Reshaping a minibinder against a GAF domain

The surface this binder covers is a patch of beta strands bordered by loops and helical segments, where aromatic and aliphatic side chains mix with polar and charged ones. It belongs to a GAF domain-containing protein from Alphaproteobacteria. All structures and binding effects described here are computed, and none is measured.

The target sequence: MLDETTALQRFDAVIRTDKWTSLFPALDELCQASIGHRLFSCSVFQMNGPESGLASRIYTSDPENYPLSSLKTIVPNRWTDQVIIRRETFVANSVDGFADVFPDHAFIASLGLGSVINLPLIFRGNFIGTVNMLHEAGYYTEERVERAKQLAIPALLAFEVSPEATVQASQERSG

The starting binder, with 65 residues, three helices and a short C-terminal tail: MSEETKREVRELKFFVKFDLQHTGDEEDKKLLEEFLEAIEEYEKTGDPEKLKEQYEKYIRFLPGV

Predicted complex (target, then binder):
């Protein structure tokens, strides 16, 4: 496991390469070094109303269990109100804390996961996506949550320049 | 089939059809078409086996994980 300074240096090195190199693997490593995760993913959102629109997982650390997705319809609930409308970090440290908003909570639990953090990403006044991290129950302490919020800047860079965000938008227009 | 179950299946069918209209990816389109077929098979036969399998695949694509 890389320490945080080394992970940030690797992230910076990837920024300096060509425009075709994704920043998401380096973001994955940076988030792992800074706070830790057992499952890491990023989702892009294309909103067409306050809580309506489409979402797509564009990066995953576990493609076997949580593969990349095309755009899927957003279903309004307390999670979308918190994360999209209020732009607040969602945190749950037990399966009971997210079971009503994650329909696959039993599968999540079967993987030994019981905590989640969803970091909303706001760019120029628009909600554009989330960074998602899962771990064992109780893992995302108040300290880890505050550290995760500091990762919004590198996350925004990854979303704005990496080809994965462009490919999903292009696929929607071409379909 | 109970009225609650019929409503839940109609709602699911609506979301799957909506997602199918918006996908540009051929592999995802195939998965959504298979899911729609499983819904329709359940509506005809009452056998939930294929529907359950396809639902478990679909919910792993919803946001938050």
């Amino acid at each position: 496991m890389l320490d945080e300074t080394t992970a940030l240096q690797r992230f910076d090195a990837v920024i300096r390469t060509d425009k075709w190199t994704s920043l998401f693997p380096a973001l994955d490593e940076l988030c792992q070094a800074s706070i830790g995760h057992r499952l890491f993913s990023c989702s892009v959102f294309q909103m067409n109303g306050p809580e309506s629109g489409l979402a797509s997982r564009i990066y995953t650390s576990d493609p076997e269990n949580y593969p990349l997705s095309s755009l899927k319809t957003i279903v309004p609930n307390r999670w979308t109100d918190q994360v999209i409308i209020r732009r607040e970090t969602f945190v749950a440290n037990s399966v009971d804390g997210f079971a009503d908003v994650f329909p696959d909570h039993a599968f999540i639990a079967s993987l030994g996961l019981g905590s989640v953090i969803n970091l909303p990403l706001i760019f120029r006044g628009n909600f554009i996506g989330t960074v998602n991290m899962l771990h064992e129950a109780g893992y995302y302490t108040e300290e880890r949550v505050e550290r995760a919020k500091q990762l919004a800047i590198p996350a925004l860079l990854a979303f704005e320049v990496s080809p994965e965000a462009t490919v999903q938008a292009s696929q929607e227009r071409s379909g | 089939m109970s009225e609650e179950t019929k409503r839940e299946v109609r709602e699911l069918k609506f979301f799957v059809k909506f997602d199918l209209q918006h996908t540009g990816d051929e592999e995802d389109k195939k998965l959504l078409e298979e899911f729609l077929e499983a819904i329709e098979e359940y509506e005809k036969t009452g056998d939930p086996e294929k529907l359950k399998e396809q639902y478990e695949k679909y919910i792993r694509f919803l946001p938050g994980v």

Each mutant is made from the best design so far, called the baseline, and compared with it.

Might the mutant with P63I and G64Y be expected to bind more poorly? Yes, poorer binding is expected. In the binder's tail, P63 rests on the target's F45 and A55, while the G64 backbone hydrogen-bonds to target N118. The mutant cannot be placed reliably. Proline and glycine both have unusual backbone preferences, so replacing them may reshape the tail.

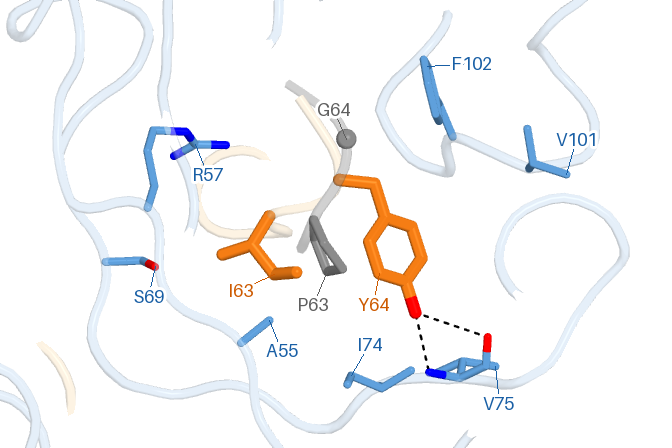
Binder edits P63I and G64Y, with old side chains gray, new ones orange, and target residues including A55, R57 and F102 blue. Only one of the repeated predictions is pictured each time, with dashes for its possible hydrogen bonds; only those that persist from model to model count as bonds in the text.

Were the binder to carry D19I and V65Y, how would it fare? Likely worse than the baseline. D19, in the first helix, lies against the target's K72 and hydrogen-bonds to its T73, while the terminal V65 nestles among target Y66, F102 and L134. Isoleucine cannot make side-chain hydrogen bonds and tyrosine may be too bulky, but without a dependable structure neither edit can be singled out.

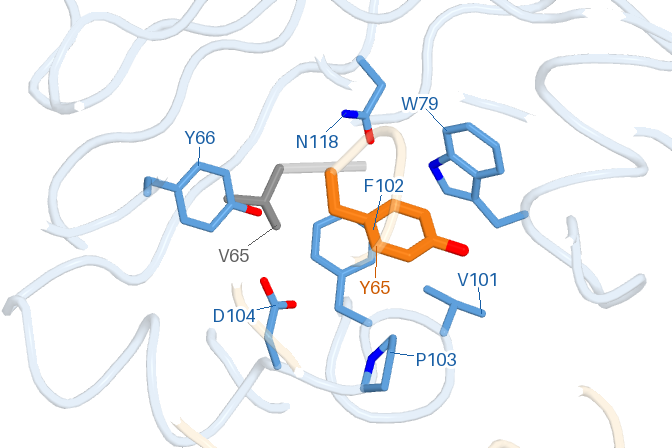
Binder edit V65Y near target Y66, W79 and F102.

How does V65D affect the thermodynamic favourability of binding? It is predicted to go down. Besides its nonpolar contacts, V65 hydrogen-bonds through its backbone to the target's S41 and R57. Where aspartate would sit is uncertain, but burying a charged side chain in valine's place is probably costly.

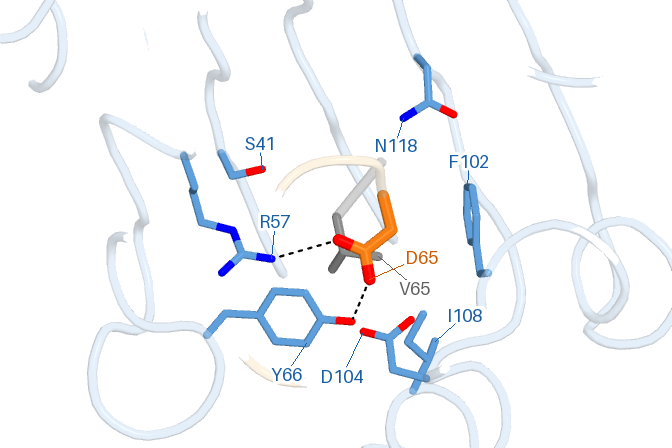
Binder edit V65D near target S41, R57, Y66 and F102.

How does the I59T mutant stack up against the baseline? Behind it in predicted binding. I59, in the third helix, leans on the target's P103 and D104. The mutant's contacts are unresolved, though a polar hydroxyl may be a poor partner for the proline ring.

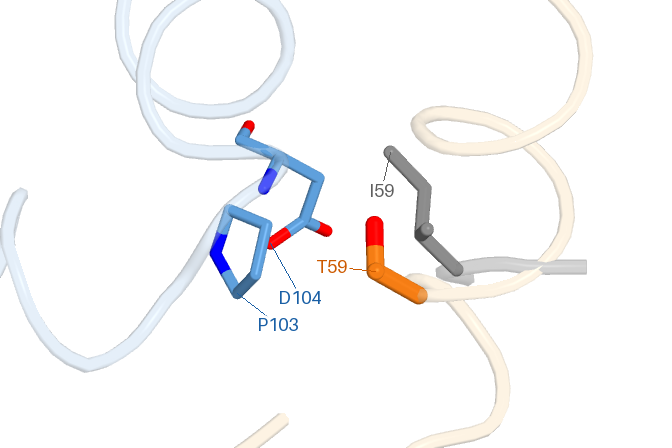
Binder edit I59T beside target P103 and D104.

Should we expect Y58S to weaken binding? Yes, weaker binding is predicted. The binder's Y58, also in the third helix, lies against target K72. No trustworthy arrangement emerges with serine, which may be too short to cover the lysine as an aromatic ring can.

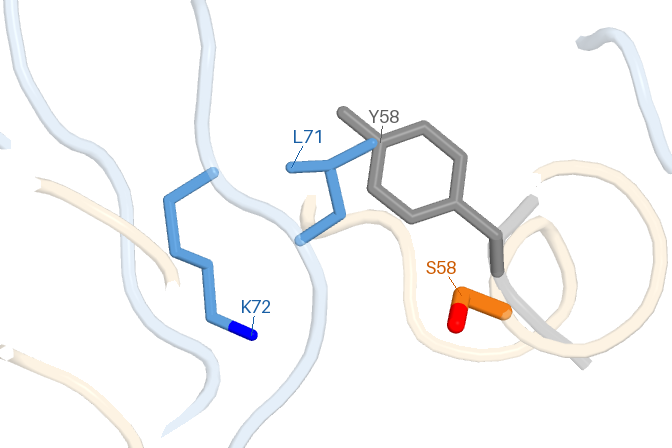
Binder edit Y58S beside target L71 and K72.

With Y55F and P63E, how would the binder fare against the target? Worse than the baseline, by prediction. Y55 in the third helix only grazes target P103, whereas P63 sits on the target's nonpolar F45 and A55. A charge there is a plausible liability, but the edits come together and the mutant's placement is uncertain.

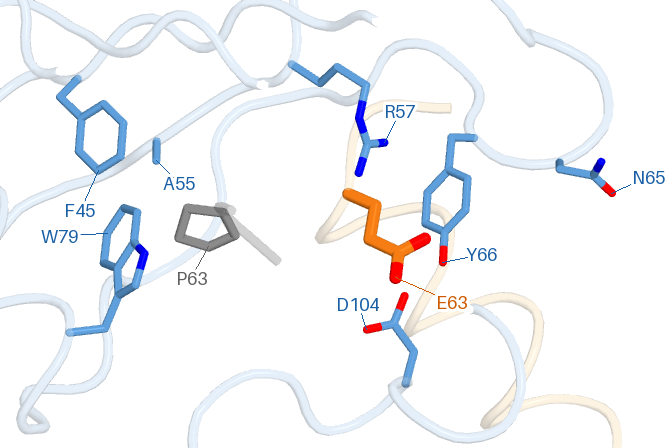
Binder edit P63E, laid onto the baseline's pose, near target F45, A55 and R57.

What do H22Y and D28T do to the favourability of binding? The computed favourability falls. H22 in the first helix touches target L54, and D28 in the second forms a hydrogen bond with target S70 and a salt bridge with target K72. The new contacts are unknown. Threonine cannot keep the charge pair, though the larger ring at position 22 could also contribute.

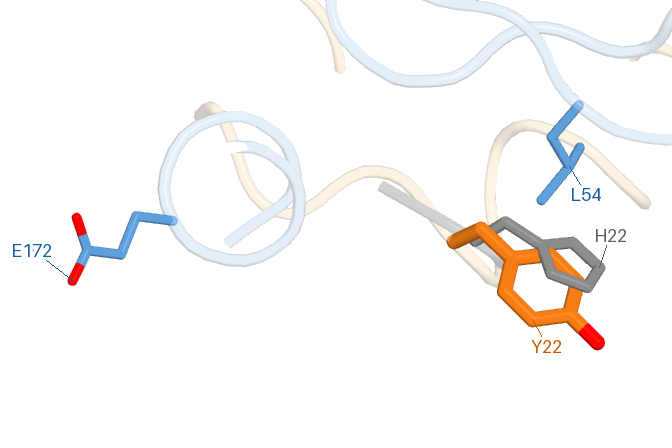
Binder edit H22Y near target L54 and E172.

Where does the I59R mutant stand on binding? It is predicted to trail the baseline. Arginine could in principle pair with the target's D104, but no convincing complex shows this. As with threonine, a polar replacement may suit the contact with target P103 less well than isoleucine does.

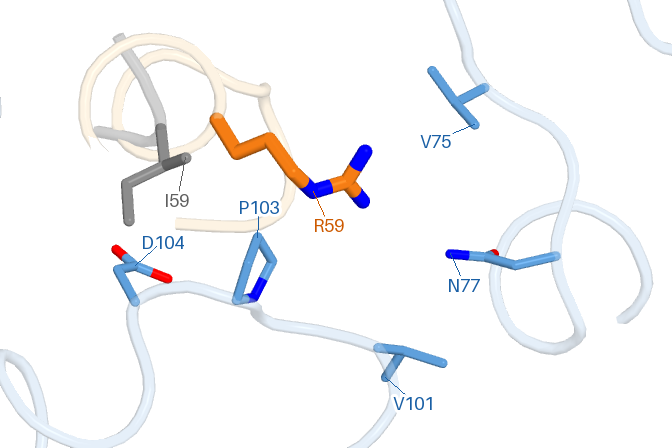
Binder edit I59R near target V101, P103 and D104.

Might the G64Q mutant be expected to bind more poorly? No, it should bind better. Q64 keeps the backbone hydrogen bond to target N118, and its side chain now lies against the target's W79 and F102 and hydrogen-bonds to the backbone of its V101. Glutamine seems to fill space that glycine leaves empty while finding a partner for its amide.

Nearby, the backbone of binder L62 gains a hydrogen bond to target R57, and that of binder P63 gains bonds to target S43 and N132, suggesting a better-seated tail. Binder F61 loses touch with target K72. G64Q joins the baseline.

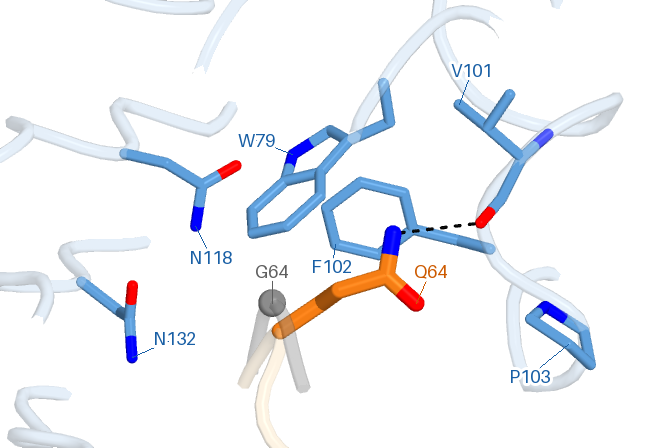
Binder edit G64Q among target W79, V101, F102 and N118.

Were the binder to carry F61L, how would it fare? Likely on par with the baseline. At the end of the third helix, F61 contacts the target's P67 and S69. Leucine trades target P67 for K72 and adds a backbone hydrogen bond to its contact with S69. The gains and losses appear to cancel, and F61 stays.

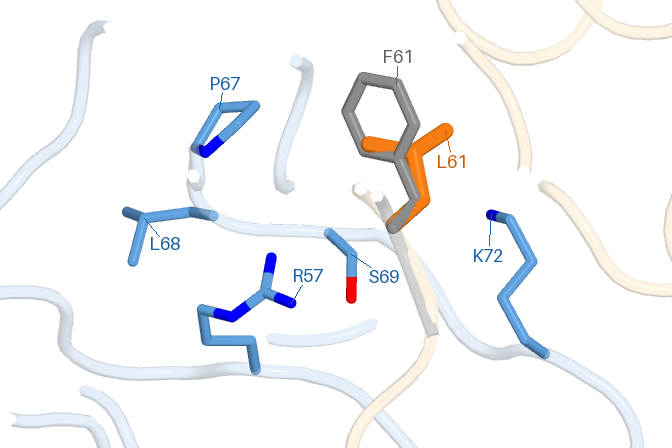
Binder edit F61L near target P67, S69 and K72.

How is the favourability of binding affected by H22Y with Y55S? It drops sharply in the prediction. The baseline has H22 on target L54 and Y55 just brushing target P103, while the mutant has no reliable placement. These modest contacts do not explain so large a loss.

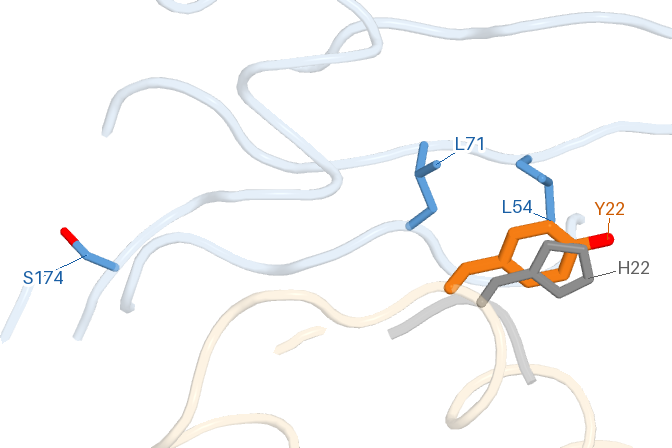
Binder edit H22Y near target L54, L71 and S174.

How does the R60T mutant compare with the baseline? Far behind it in computed binding. R60, in the third helix, lies against the target's Y66 and F107, and its backbone hydrogen-bonds to target R57. The mutant's fit is unresolved, but short, branched threonine probably cannot reach those rings as arginine does.

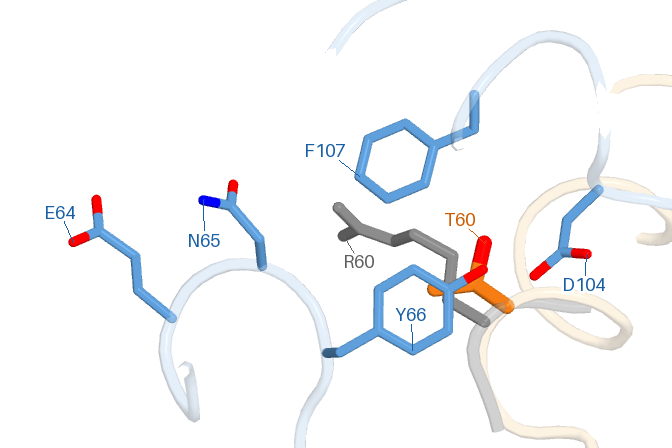
Binder edit R60T near target N65, Y66 and F107.

Is poorer binding to be expected from Y58M with R60H? Yes, much poorer binding is expected. The edits replace the tyrosine on target K72 and the arginine on target Y66 and F107, and no credible complex results. Histidine may lack arginine's reach, although its share of the loss cannot be separated from methionine's.

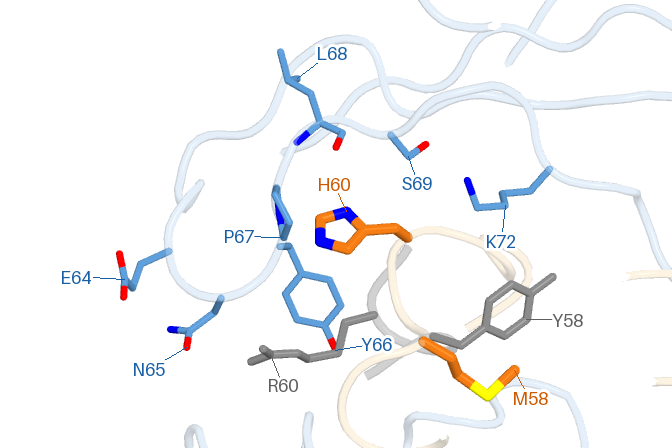
Binder edits Y58M and R60H, laid onto the baseline's pose, near target N65, Y66 and K72.

How would a binder with F15I and I59A fare? It is predicted to do better than the baseline. In the first helix, F15 touches the target's T73 and V75, whereas I15 keeps only T73. A59 retains isoleucine's contacts with target P103 and D104. Meanwhile binder Y55 settles onto target P103, and binder F18 leaves target T73.

Alanine, nonpolar unlike threonine or arginine, may let the third helix sit closer, but neither edit is tested alone. Both enter the baseline.

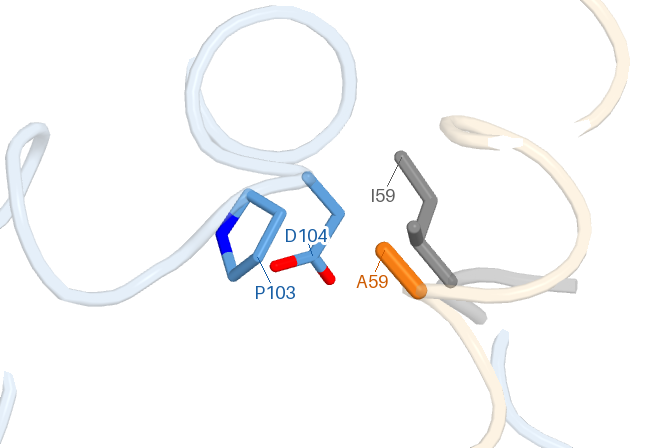
Binder edit I59A beside target P103 and D104.

What happens to the favourability of binding with I15N? It is computed to decline. Both side chains touch target T73, so the contacts alone do not explain the difference. Phenylalanine and isoleucine are both nonpolar, and asparagine may give up water here without gaining a hydrogen bond in return.

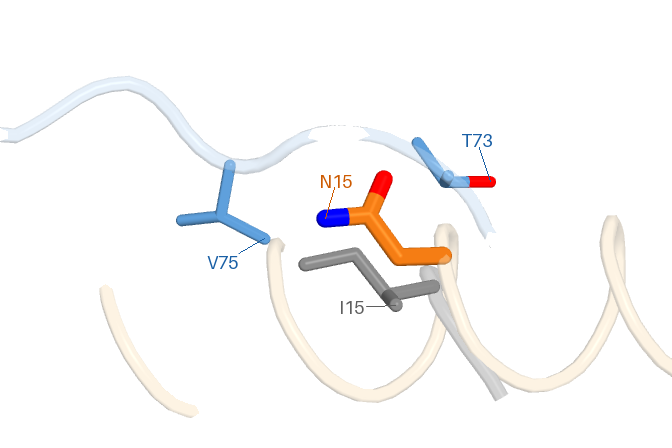
Binder edit I15N beside target T73 and V75.

How does the G24D mutant measure up on binding? Roughly level with the baseline, by prediction. G24, in the loop after the first helix, only skims the target's S70 and G175, and aspartate finds no lasting partner. Little seems to be gained or lost, and glycine stays.

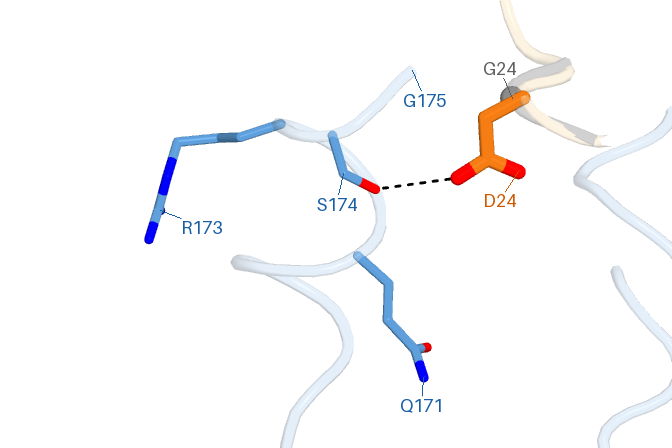
Binder edit G24D near target R173, S174 and G175.

Might Y58L with R60E be expected to bind more poorly? Yes, far poorer binding is predicted. In this baseline, R60 hydrogen-bonds to the backbone of target N65 as well as touching target Y66 and F107, and Y58 still meets target K72. The mutant cannot be positioned with confidence. Glutamate reverses the charge and cannot donate that bond, while leucine removes an aromatic ring, so either edit may matter.

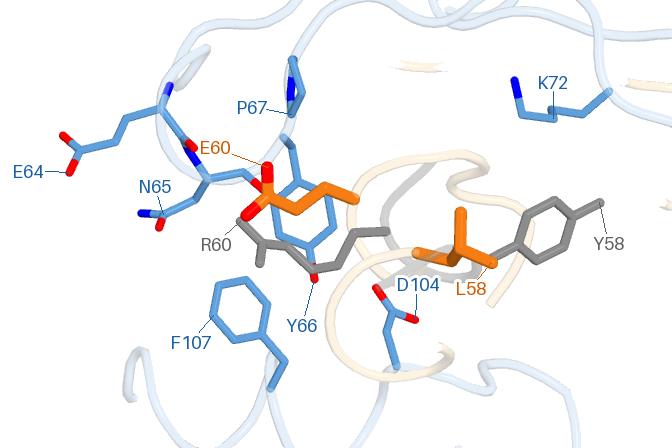
Binder edits Y58L and R60E, laid onto the baseline's pose, near target N65, Y66, K72 and F107.

Were the binder to carry D28E, how would it fare? Better than the baseline, the prediction suggests. E28 preserves aspartate's salt bridge to target K72 and hydrogen bond to target S70. It also bonds to that serine's backbone and rests against the target's S69 and S70, while binder T23 gains a contact with S70. The extra methylene probably brings the same charge within easier reach of this loop. D28E is kept.

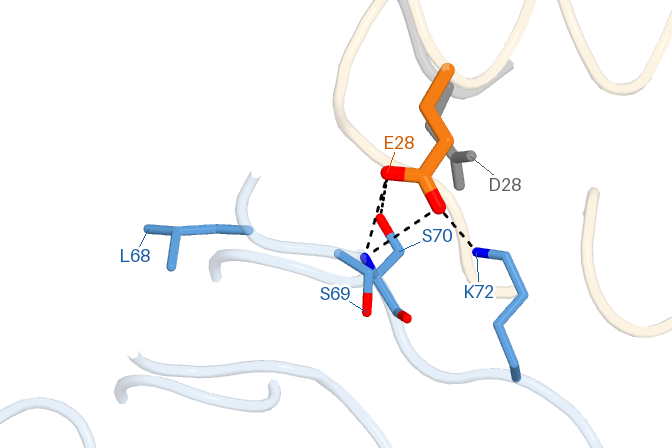
Binder edit D28E beside target S69, S70 and K72.

The best design overall carries F15I, D28E, I59A and G64Q, and is predicted to bind far better than the start. Its sequence: MSEETKREVRELKFIVKFDLQHTGDEEEKKLLEEFLEAIEEYEKTGDPEKLKEQYEKYARFLPQV

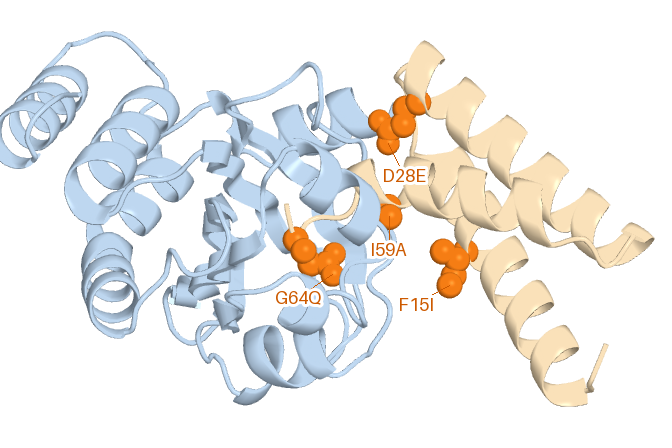
The final complex, with the target pale blue, the binder pale orange and the side chains changed from the start as orange spheres.

The predictions favour a binder whose tail hydrogen-bonds through its backbone to the target's strands at S41, S43, R57, N118 and N132. In that tail, they favour glutamine at 64 against target W79 and F102, and compact, nonpolar valine at 65. Proline at 63 looks worth keeping, though it is only replaced alongside other edits.

On the binder's helices, they favour arginine at 60 against target Y66 and F107, tyrosine at 58 against target K72, and an acid at 28, preferably glutamate, to pair with that lysine. Nonpolar side chains suit positions 15 and 59, with isoleucine and alanine supported as a pair, and paired edits give tentative support to keeping D19 and H22. Leucine at 61 and aspartate at 24 are tolerated. The changes to avoid, on these predictions, are shortening R60, cutting Y58 down to serine, and placing polar or charged side chains at 15, 59 or 65.